# Tuning a minibinder against NADPH-dependent 7-cyano-7-deazaguanine reductase

The target is NADPH-dependent 7-cyano-7-deazaguanine reductase from Rhodopseudomonas palustris.

Target sequence: MSRSPRKTPKSPSLQLGQAVEWPATPDAARLDRVPNPQAGTDYLVRFTAPEFTSLCPVTGQPDFAHLVIDYAPGAWLVESKSLKLYLASFRNHGGFHEDCTVSIGKRIAAEIKPKWLRIGGYWYPRGGIPIDVFWQTGKLPKGMWVPDQGVAPYRGRG

The site spans helices, strands and loops, and mixes aromatic, aliphatic and polar side chains. The binder is a helical minibinder of 66 residues.

Starting design: GDREFERDFRRLLWYYRHPNIRYLRRFFPSEDELYRAFREAKREYGGKYKGNDLIFNFEMEYYLNQ

Folding the sequences together gives this model.
């Protein structure tokens, strides 16, 4: 029988009812690395996660953040698909803003052992005080320019 | 029952209505369309997944394909 006319698919088949193919918790997530094709050259890599979410450990309500991750690679780059899945694994994770931000930075740094890494977590308040969290490790190569992370304050600027 | 579903849907709306979290609105132009899709997910998988687990597994497909 021929297929019925259909709307343009906006999503793949839902994976409900199957074993979870993506990590359900950060501890279950695999973070991968690949060889740096430009080892010996100092440069910066930036990952931006503008729609990061986790859960408030006290209330169970969702928290939202814009994450910016910068690093100067050594021998390894973080594999970008695995990073996307690792960040997604925080969706049902209850954690303080500070712990989530710093833990992500530490996990990436442990995997790829960069010369330098910085993470900025810019959290949306739920009616309270906005919180920005910054963590860094390693030593920035001499003379390296690091672009501003460019995240506007929560309330904007007039 | 119906009360549990409505509570779960209100939690899903935290993701749908957030001003900076837009991937669901790309796939569901209205809350009615979101409601119907989530109701179908609850019928199909609500025996296996409850609460935030159902919400997580429902929305993750759209998050990963934005």
């Amino acid at each position: 029988m021929s297929r019925s006319p259909r709307k343009t698919p906006k999503s793949p088949s839902l994976q409900l009812g199957q074993a979870v193919e993506w990590p359900a918790t950060p501890d279950a997530a695999r973070l991968d690395r690949v060889p740096n094709p430009q080892a010996g050259t100092d440069y910066l890599v930036r990952f931006t996660a503008p729609e990061f979410t986790s859960l408030c450990p006290v209330t169970g309500q969702p928290d939202f953040a814009h994450l910016v991750i910068d690093y100067a690679p050594g021998a390894w780059l973080v594999e970008s698909k695995s990073l996307k899945l690792y960040l997604a694994s925080f969706r049902n994770h209850g954690g303080f803003h500070e712990d989530c931000t710093v833990s992500i930075g530490k996990r990436i740094a442990a995997e790829i052992k960069p010369k330098w890494l910085r993470i900025g977590g810019y959290w949306y308040p739920r009616g309270g005080i906005p919180i920005d969290v910054f963590w860094q490790t390693g030593k920035l190569p001499k003379g390296m320019w690091v672009p501003d992370q460019g995240v506007a304050p929560y309330r904007g600027r007039g | 029952g119906d009360r549990e579903f409505e509570r779960d849907f209100r939690r899903l709306l935290w993701y749908y209505r957030h001003p900076n979290i837009r991937y669901l609105r790309r796939f569901f132009p209205s809350e009615d369309e979101l409601y119907r899709a989530f109701r179908e997910a609850k019928r199909e998988y609500g025996g296996k997944y409850k609460g935030n687990d159902l919400i997580f597994n429902f929305e993750m497909e759209y998050y990963l394909n934005q």

Every structure and change in binding described here is predicted, not measured. Each variant is made from the current lead, the best design so far, and compared with it.

## 1. N65Y

Q: Binder N65, in helix 4, only grazes target P12. Is N65Y predicted to push affinity up or down?

A: Neither direction, it seems, so the starting design remains the lead. The binder shifts and Y65 finds no lasting partner, suggesting that this position contributes little.

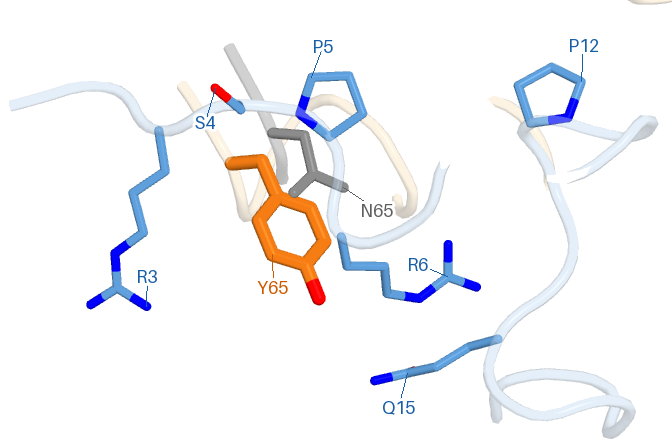
N65Y near target P12 and Q15, with the old side chain gray, the new one orange and target residues blue. The close-ups each come from a single predicted structure, whose polar contacts are dashed; a bond that most other predictions lack is treated as absent in the text.

## 2. D53F

Q: Binder D53, in helix 4, hydrogen-bonds to target N92. Would the D53F variant be expected to outcompete the current lead?

A: No, plausibly it would lose. The variant cannot be placed reliably on the target. A likely cause is that phenylalanine cannot replace aspartate's hydrogen bond.

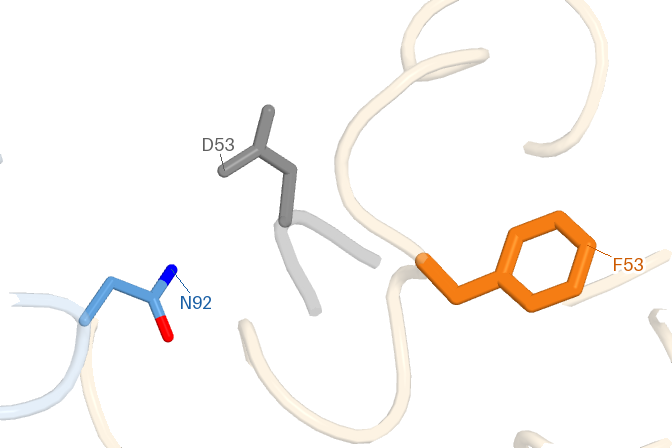
D53F laid onto the earlier design's pose, beside target N92.

## 3. E59Q

Q: Binder E59, in helix 4, rests against target R91 and forms a salt bridge with it. Does E59Q make the modelled binder stick better?

A: Yes, it improves predicted binding and is carried forward. Neutral Q59 has no steady contact, and binder N52 loses its backbone hydrogen bond to target N92. The contacts do not explain the gain.

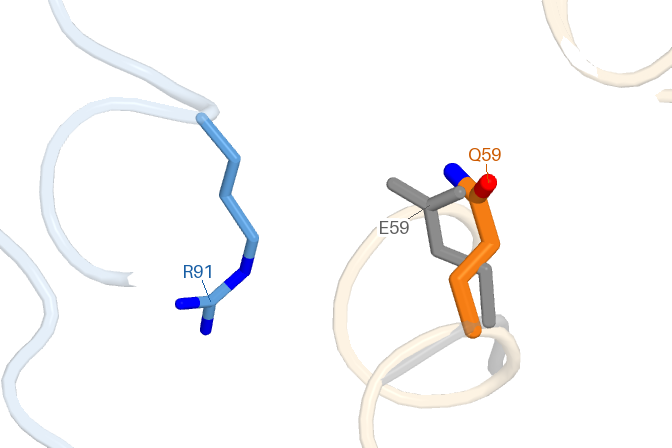
E59Q beside target R91.

## 4. H18N

Q: Binder H18, in the loop after helix 1, lies against target F64 and Y124. Does H18N raise, lower or preserve predicted binding?

A: It lowers it sharply, and no dependable pose emerges. Asparagine probably cannot reproduce the fit of histidine's flat ring against these aromatic residues.

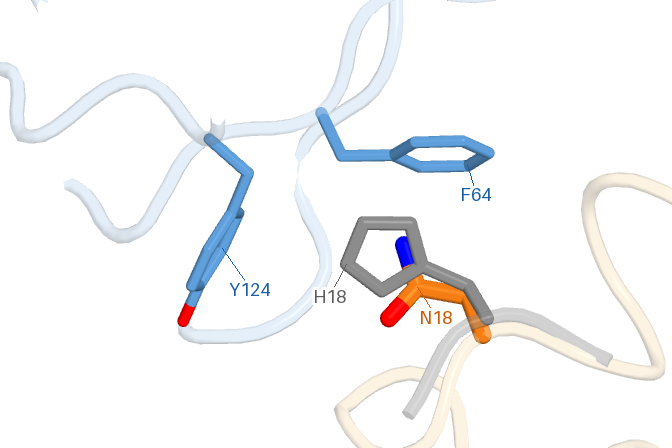
H18N with target F64 and Y124.

## 5. Y23Q

Q: Binder Y23, in helix 2, touches target E51 and hydrogen-bonds to it through the backbone. Would the Y23Q variant be preferred over the current lead?

A: No, the lead is predicted to bind better. In a shifted pose, Q23 touches target E51 and hydrogen-bonds to target R91. That polar contact apparently does not repay the loss of the ring.

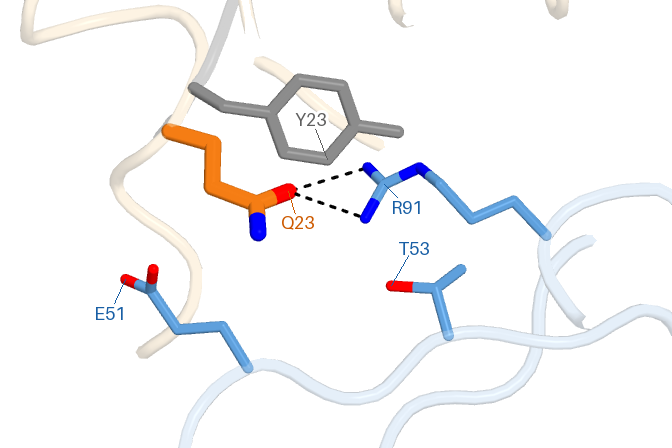
Y23Q with target E51, T53 and R91.

## 6. F28V and Y45N

Q: Binder F28, in a loop, contacts target P9, while binder Y45, in helix 3, contacts target L16. Do F28V and Y45N together push computed affinity up or down?

A: Down, by a large margin, and the binder's placement becomes uncertain. Removing both rings plausibly costs nonpolar packing, though neither substitution can be blamed alone.

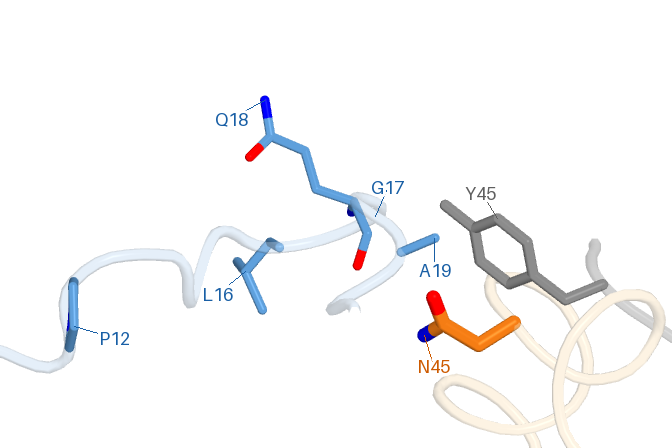
Y45N near target P12, L16 and G17.

## 7. W14L and Y45H

Q: Binder W14, in helix 1, lies on target Q61 and P62, and binder Y45 on target L16. Would a variant with W14L and Y45H be expected to outcompete the current lead?

A: Yes, plausibly it would, and both substitutions are kept. Binder L14 retains target P62, while H45 meets the target's own L14. Binder N52 gains contact with target L55 and a hydrogen bond to the target's G60 backbone, and binder F56 reaches target A24, though some other contacts lapse. Smaller side chains may let the binder settle better, but the credit belongs to the pair.

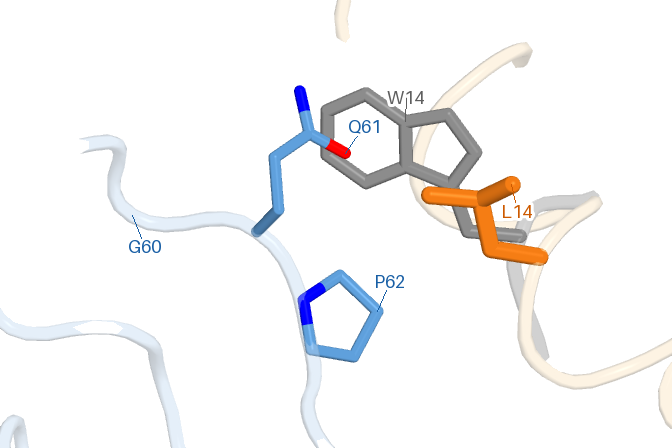
W14L with target G60, Q61 and P62.

## 8. Y23F

Q: Binder Y23 now leans on target R91 and hydrogen-bonds to it. Does Y23F make the modelled binder stick better?

A: Yes, predicted binding improves, and this variant becomes the current lead. The F23 backbone hydrogen-bonds to target E51. Binder R26 gains a salt bridge with target E51, binder Q59 a hydrogen bond to target R91, and binder L14 contact with target Q61. Dropping the hydroxyl while keeping the ring may free nearby polar groups to pair more favorably.

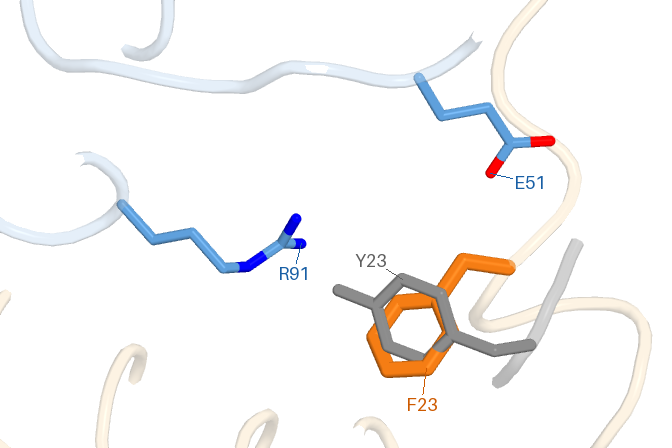
Y23F with target E51 and R91.

## 9. H18W

Q: Binder H18 still sits against target F64 and Y124. Does H18W raise, lower or preserve predicted binding?

A: It lowers it greatly. W18 touches the same residues, but the binder moves: its N20 leaves target Y124, and its R22 backbone loses a hydrogen bond to target E51. Given H18N as well, the position seems to need a ring of histidine's size.

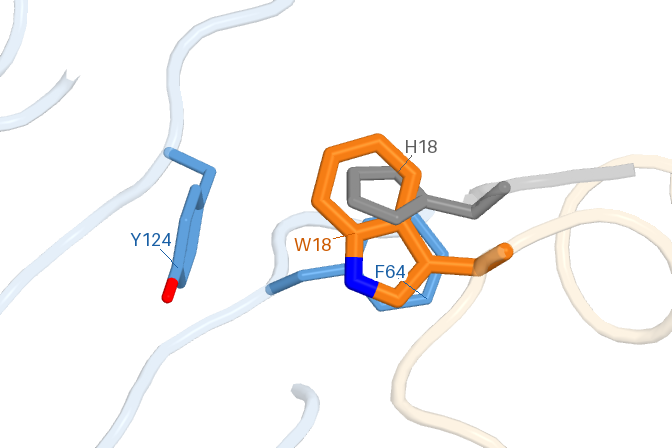
H18W with target F64 and Y124.

## 10. N57R and M60R

Q: In binder helix 4, N57 hydrogen-bonds to target W22, and M60 nestles against target W22 and A88. Would a variant with N57R and M60R be preferred over the current lead?

A: No, the lead is predicted to bind far better. R60 still touches target W22, but R57 has no stable partner, and binder F56 slips off target A24 and N92. Two long, charged side chains probably suit this largely nonpolar patch poorly; their separate effects are unknown.

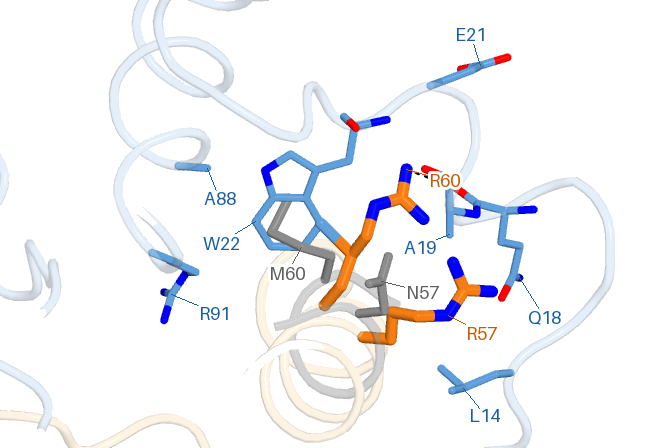
M60R and N57R near target W22, A88 and R91.

## 11. F23H

Q: The backbone of binder F23 hydrogen-bonds to target E51. Does F23H push predicted affinity up or down?

A: Down, steeply. H23 hydrogen-bonds to target E51, but the pose changes and binder R26 loses its salt bridge there. Together with the glutamine and tyrosine results, this suggests a preference for a nonpolar ring.

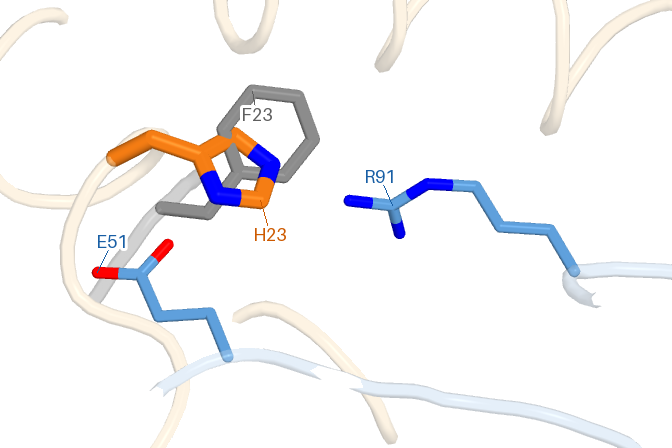
F23H with target E51 and R91.

## 12. H45W and N57V

Q: Binder H45 now has no steady target contact, and binder N57 hydrogen-bonds to target W22. Would a variant with H45W and N57V be expected to outcompete the current lead?

A: No, plausibly it would lose by a wide margin. W45 reaches target L14, and V57 touches target W22 without a hydrogen bond. The binder moves, pulling its N52 off target L55 and G60. Added bulk, the missing bond or both could be responsible.

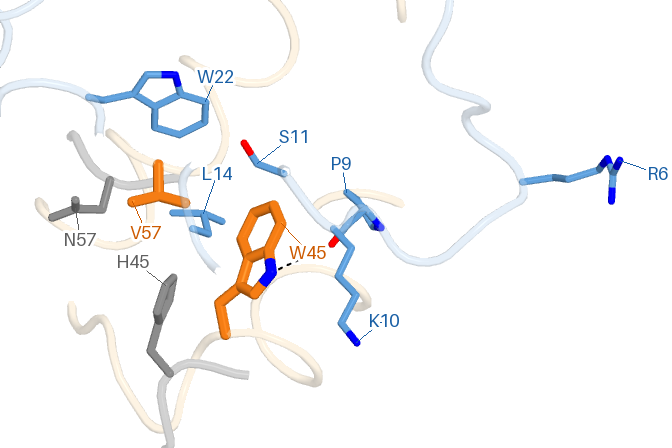
H45W and N57V near target L14 and W22.

## 13. M60V and Q66W

Q: Binder M60 contacts target W22 and A88, and the backbone of the binder's terminal Q66 hydrogen-bonds to target K84. Do M60V and Q66W make the modelled binder stick better?

A: No, they make predicted binding much worse. In an altered pose, W66 keeps the backbone bond and touches target E51, while V60 retains target W22 but not A88. Valine may be too short, although its effect is not isolated.

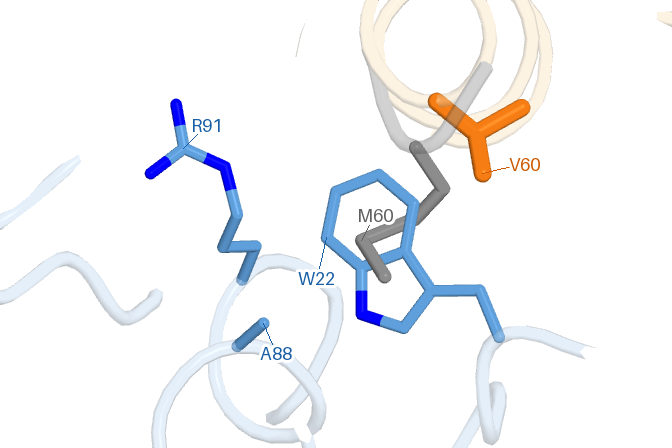
M60V with target W22, A88 and R91.

## 14. L64R

Q: Binder L64, in helix 4, rests on target W22. Does L64R raise, lower or preserve computed binding?

A: It lowers it markedly. R64 only brushes target W22 and K84, and the binder shifts, its N52 leaving target L55 and G60. A charged side chain seems a poor replacement for leucine's hydrophobic packing.

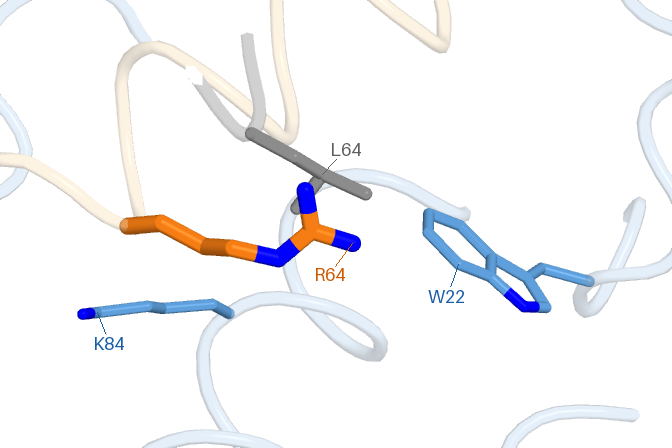
L64R near target W22 and K84, with the old binder laid onto the new pose.

## 15. Y15D

Q: Binder Y15, in helix 1, covers target T53, P62 and F64. Would the Y15D variant be preferred over the current lead?

A: No, the lead is predicted to bind better. In a shifted pose, D15 keeps target F64 and forms a salt bridge with target R91, but loses target T53 and P62. The ring's broad packing appears to be worth more than the charge pair.

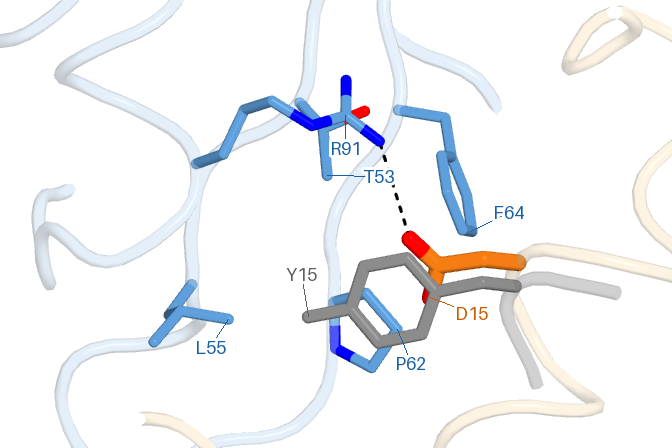
Y15D with target T53, P62, F64 and R91.

## 16. N52F

Q: Binder N52, in helix 4, touches target L55 and hydrogen-bonds to the target's G60 backbone. Does N52F push predicted affinity up or down?

A: Down, a long way. F52 merely skims target N92, and binder F56 loses target A24 and N92 as the pose changes. The ring cannot supply asparagine's hydrogen bond and is probably too bulky to take its place.

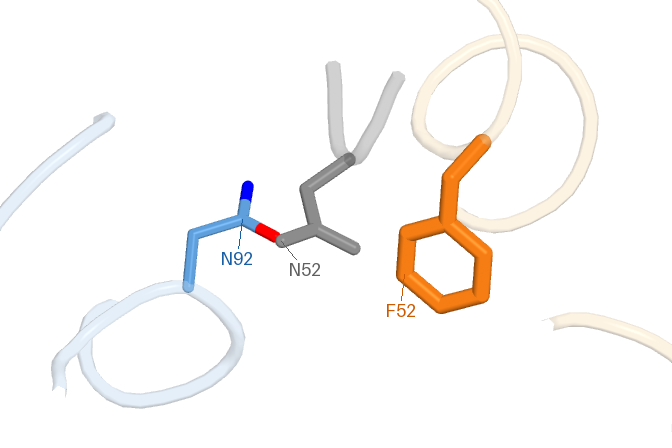
N52F near target N92, with the old binder laid onto the new pose.

## 17. L14P

Q: Binder L14 lies against target Q61 and P62. Would the L14P variant be expected to outcompete the current lead?

A: No, plausibly it would lose heavily. P14 retains only target P62, and binder N52 loses its contacts as the pose shifts. Unlike tryptophan or leucine, proline lacks a backbone amide hydrogen and may distort helix 1.

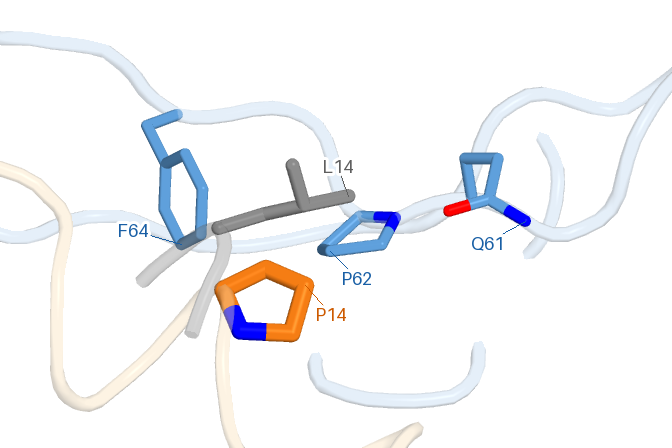
L14P with target Q61, P62 and F64.

## 18. N20I

Q: Binder N20, in the loop after helix 1, touches target Y124. Does N20I make the modelled binder stick better?

A: No, predicted binding becomes far worse. I20 still touches target Y124, though the binder moves and its N52 leaves target L55. The local contacts explain little; branched isoleucine may disfavor the loop's shape.

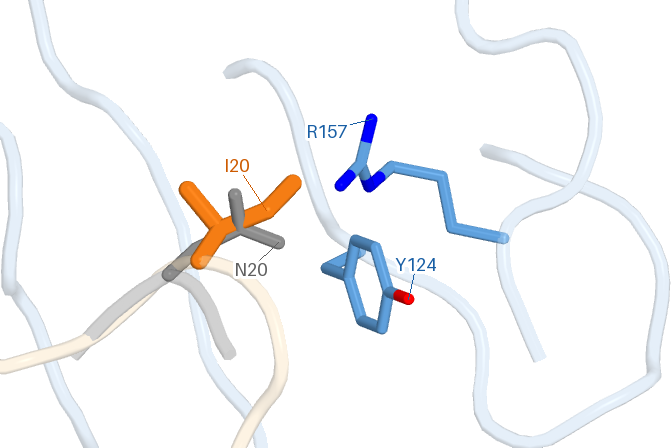
N20I with target Y124 and R157.

## 19. R11Y

Q: Binder R11, in helix 1, lightly brushes target T59, G60 and P62. Does R11Y raise, lower or preserve predicted binding?

A: It lowers it. Y11 settles against target Q61, and binder Y63 gains contact with target R91. These gains do not explain the decline, which may reflect the accompanying shift in pose.

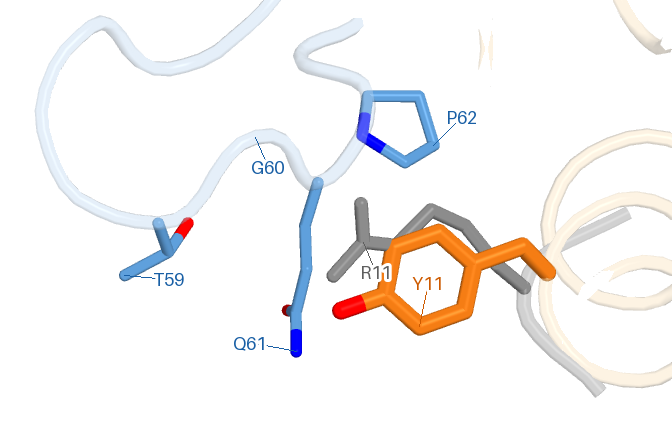
R11Y with target T59, G60, Q61 and P62.

## What this target wants from a binder

The best design overall is variant 8, which carries W14L, Y23F, Y45H and E59Q and is predicted to bind far better than the starting design.

Final sequence: GDREFERDFRRLLLYYRHPNIRFLRRFFPSEDELYRAFREAKREHGGKYKGNDLIFNFQMEYYLNQ

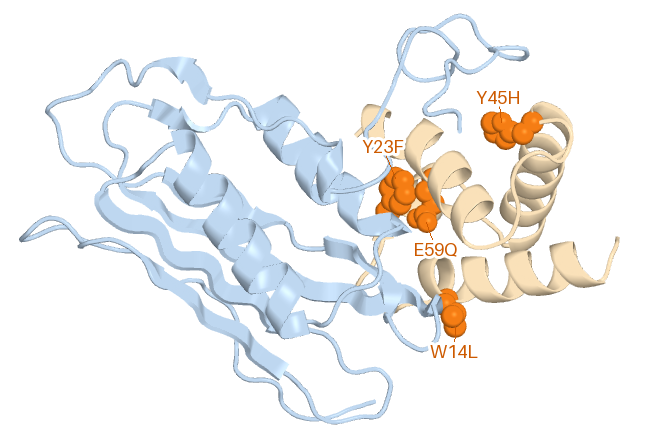
The final complex, with the target pale blue, the binder pale orange and side chains that differ from the start as orange spheres.

Around target P62, F64 and Y124, the predictions favor a binder with helix-compatible leucine at 14, a broad aromatic at 15, a compact histidine ring at 18 and asparagine at 20. Near target E51, they favor nonpolar phenylalanine at binder position 23, with the binder's backbone and R26 supplying the polar contacts.

Along binder helix 4, they favor small hydrogen-bonding side chains at 52 and 53, facing target G60 and N92, and neutral glutamine over glutamate at 59. Hydrophobic binder residues F56, M60 and L64 cover target W22, to which binder N57 hydrogen-bonds, though of these only L64 is varied alone.

The predictions argue against proline in helix 1, arginine facing target W22, polar side chains at binder position 23, and bulky rings at binder positions 18, 52 and 53. They tend to favor preserving the overall fit over adding a contact that displaces the binder.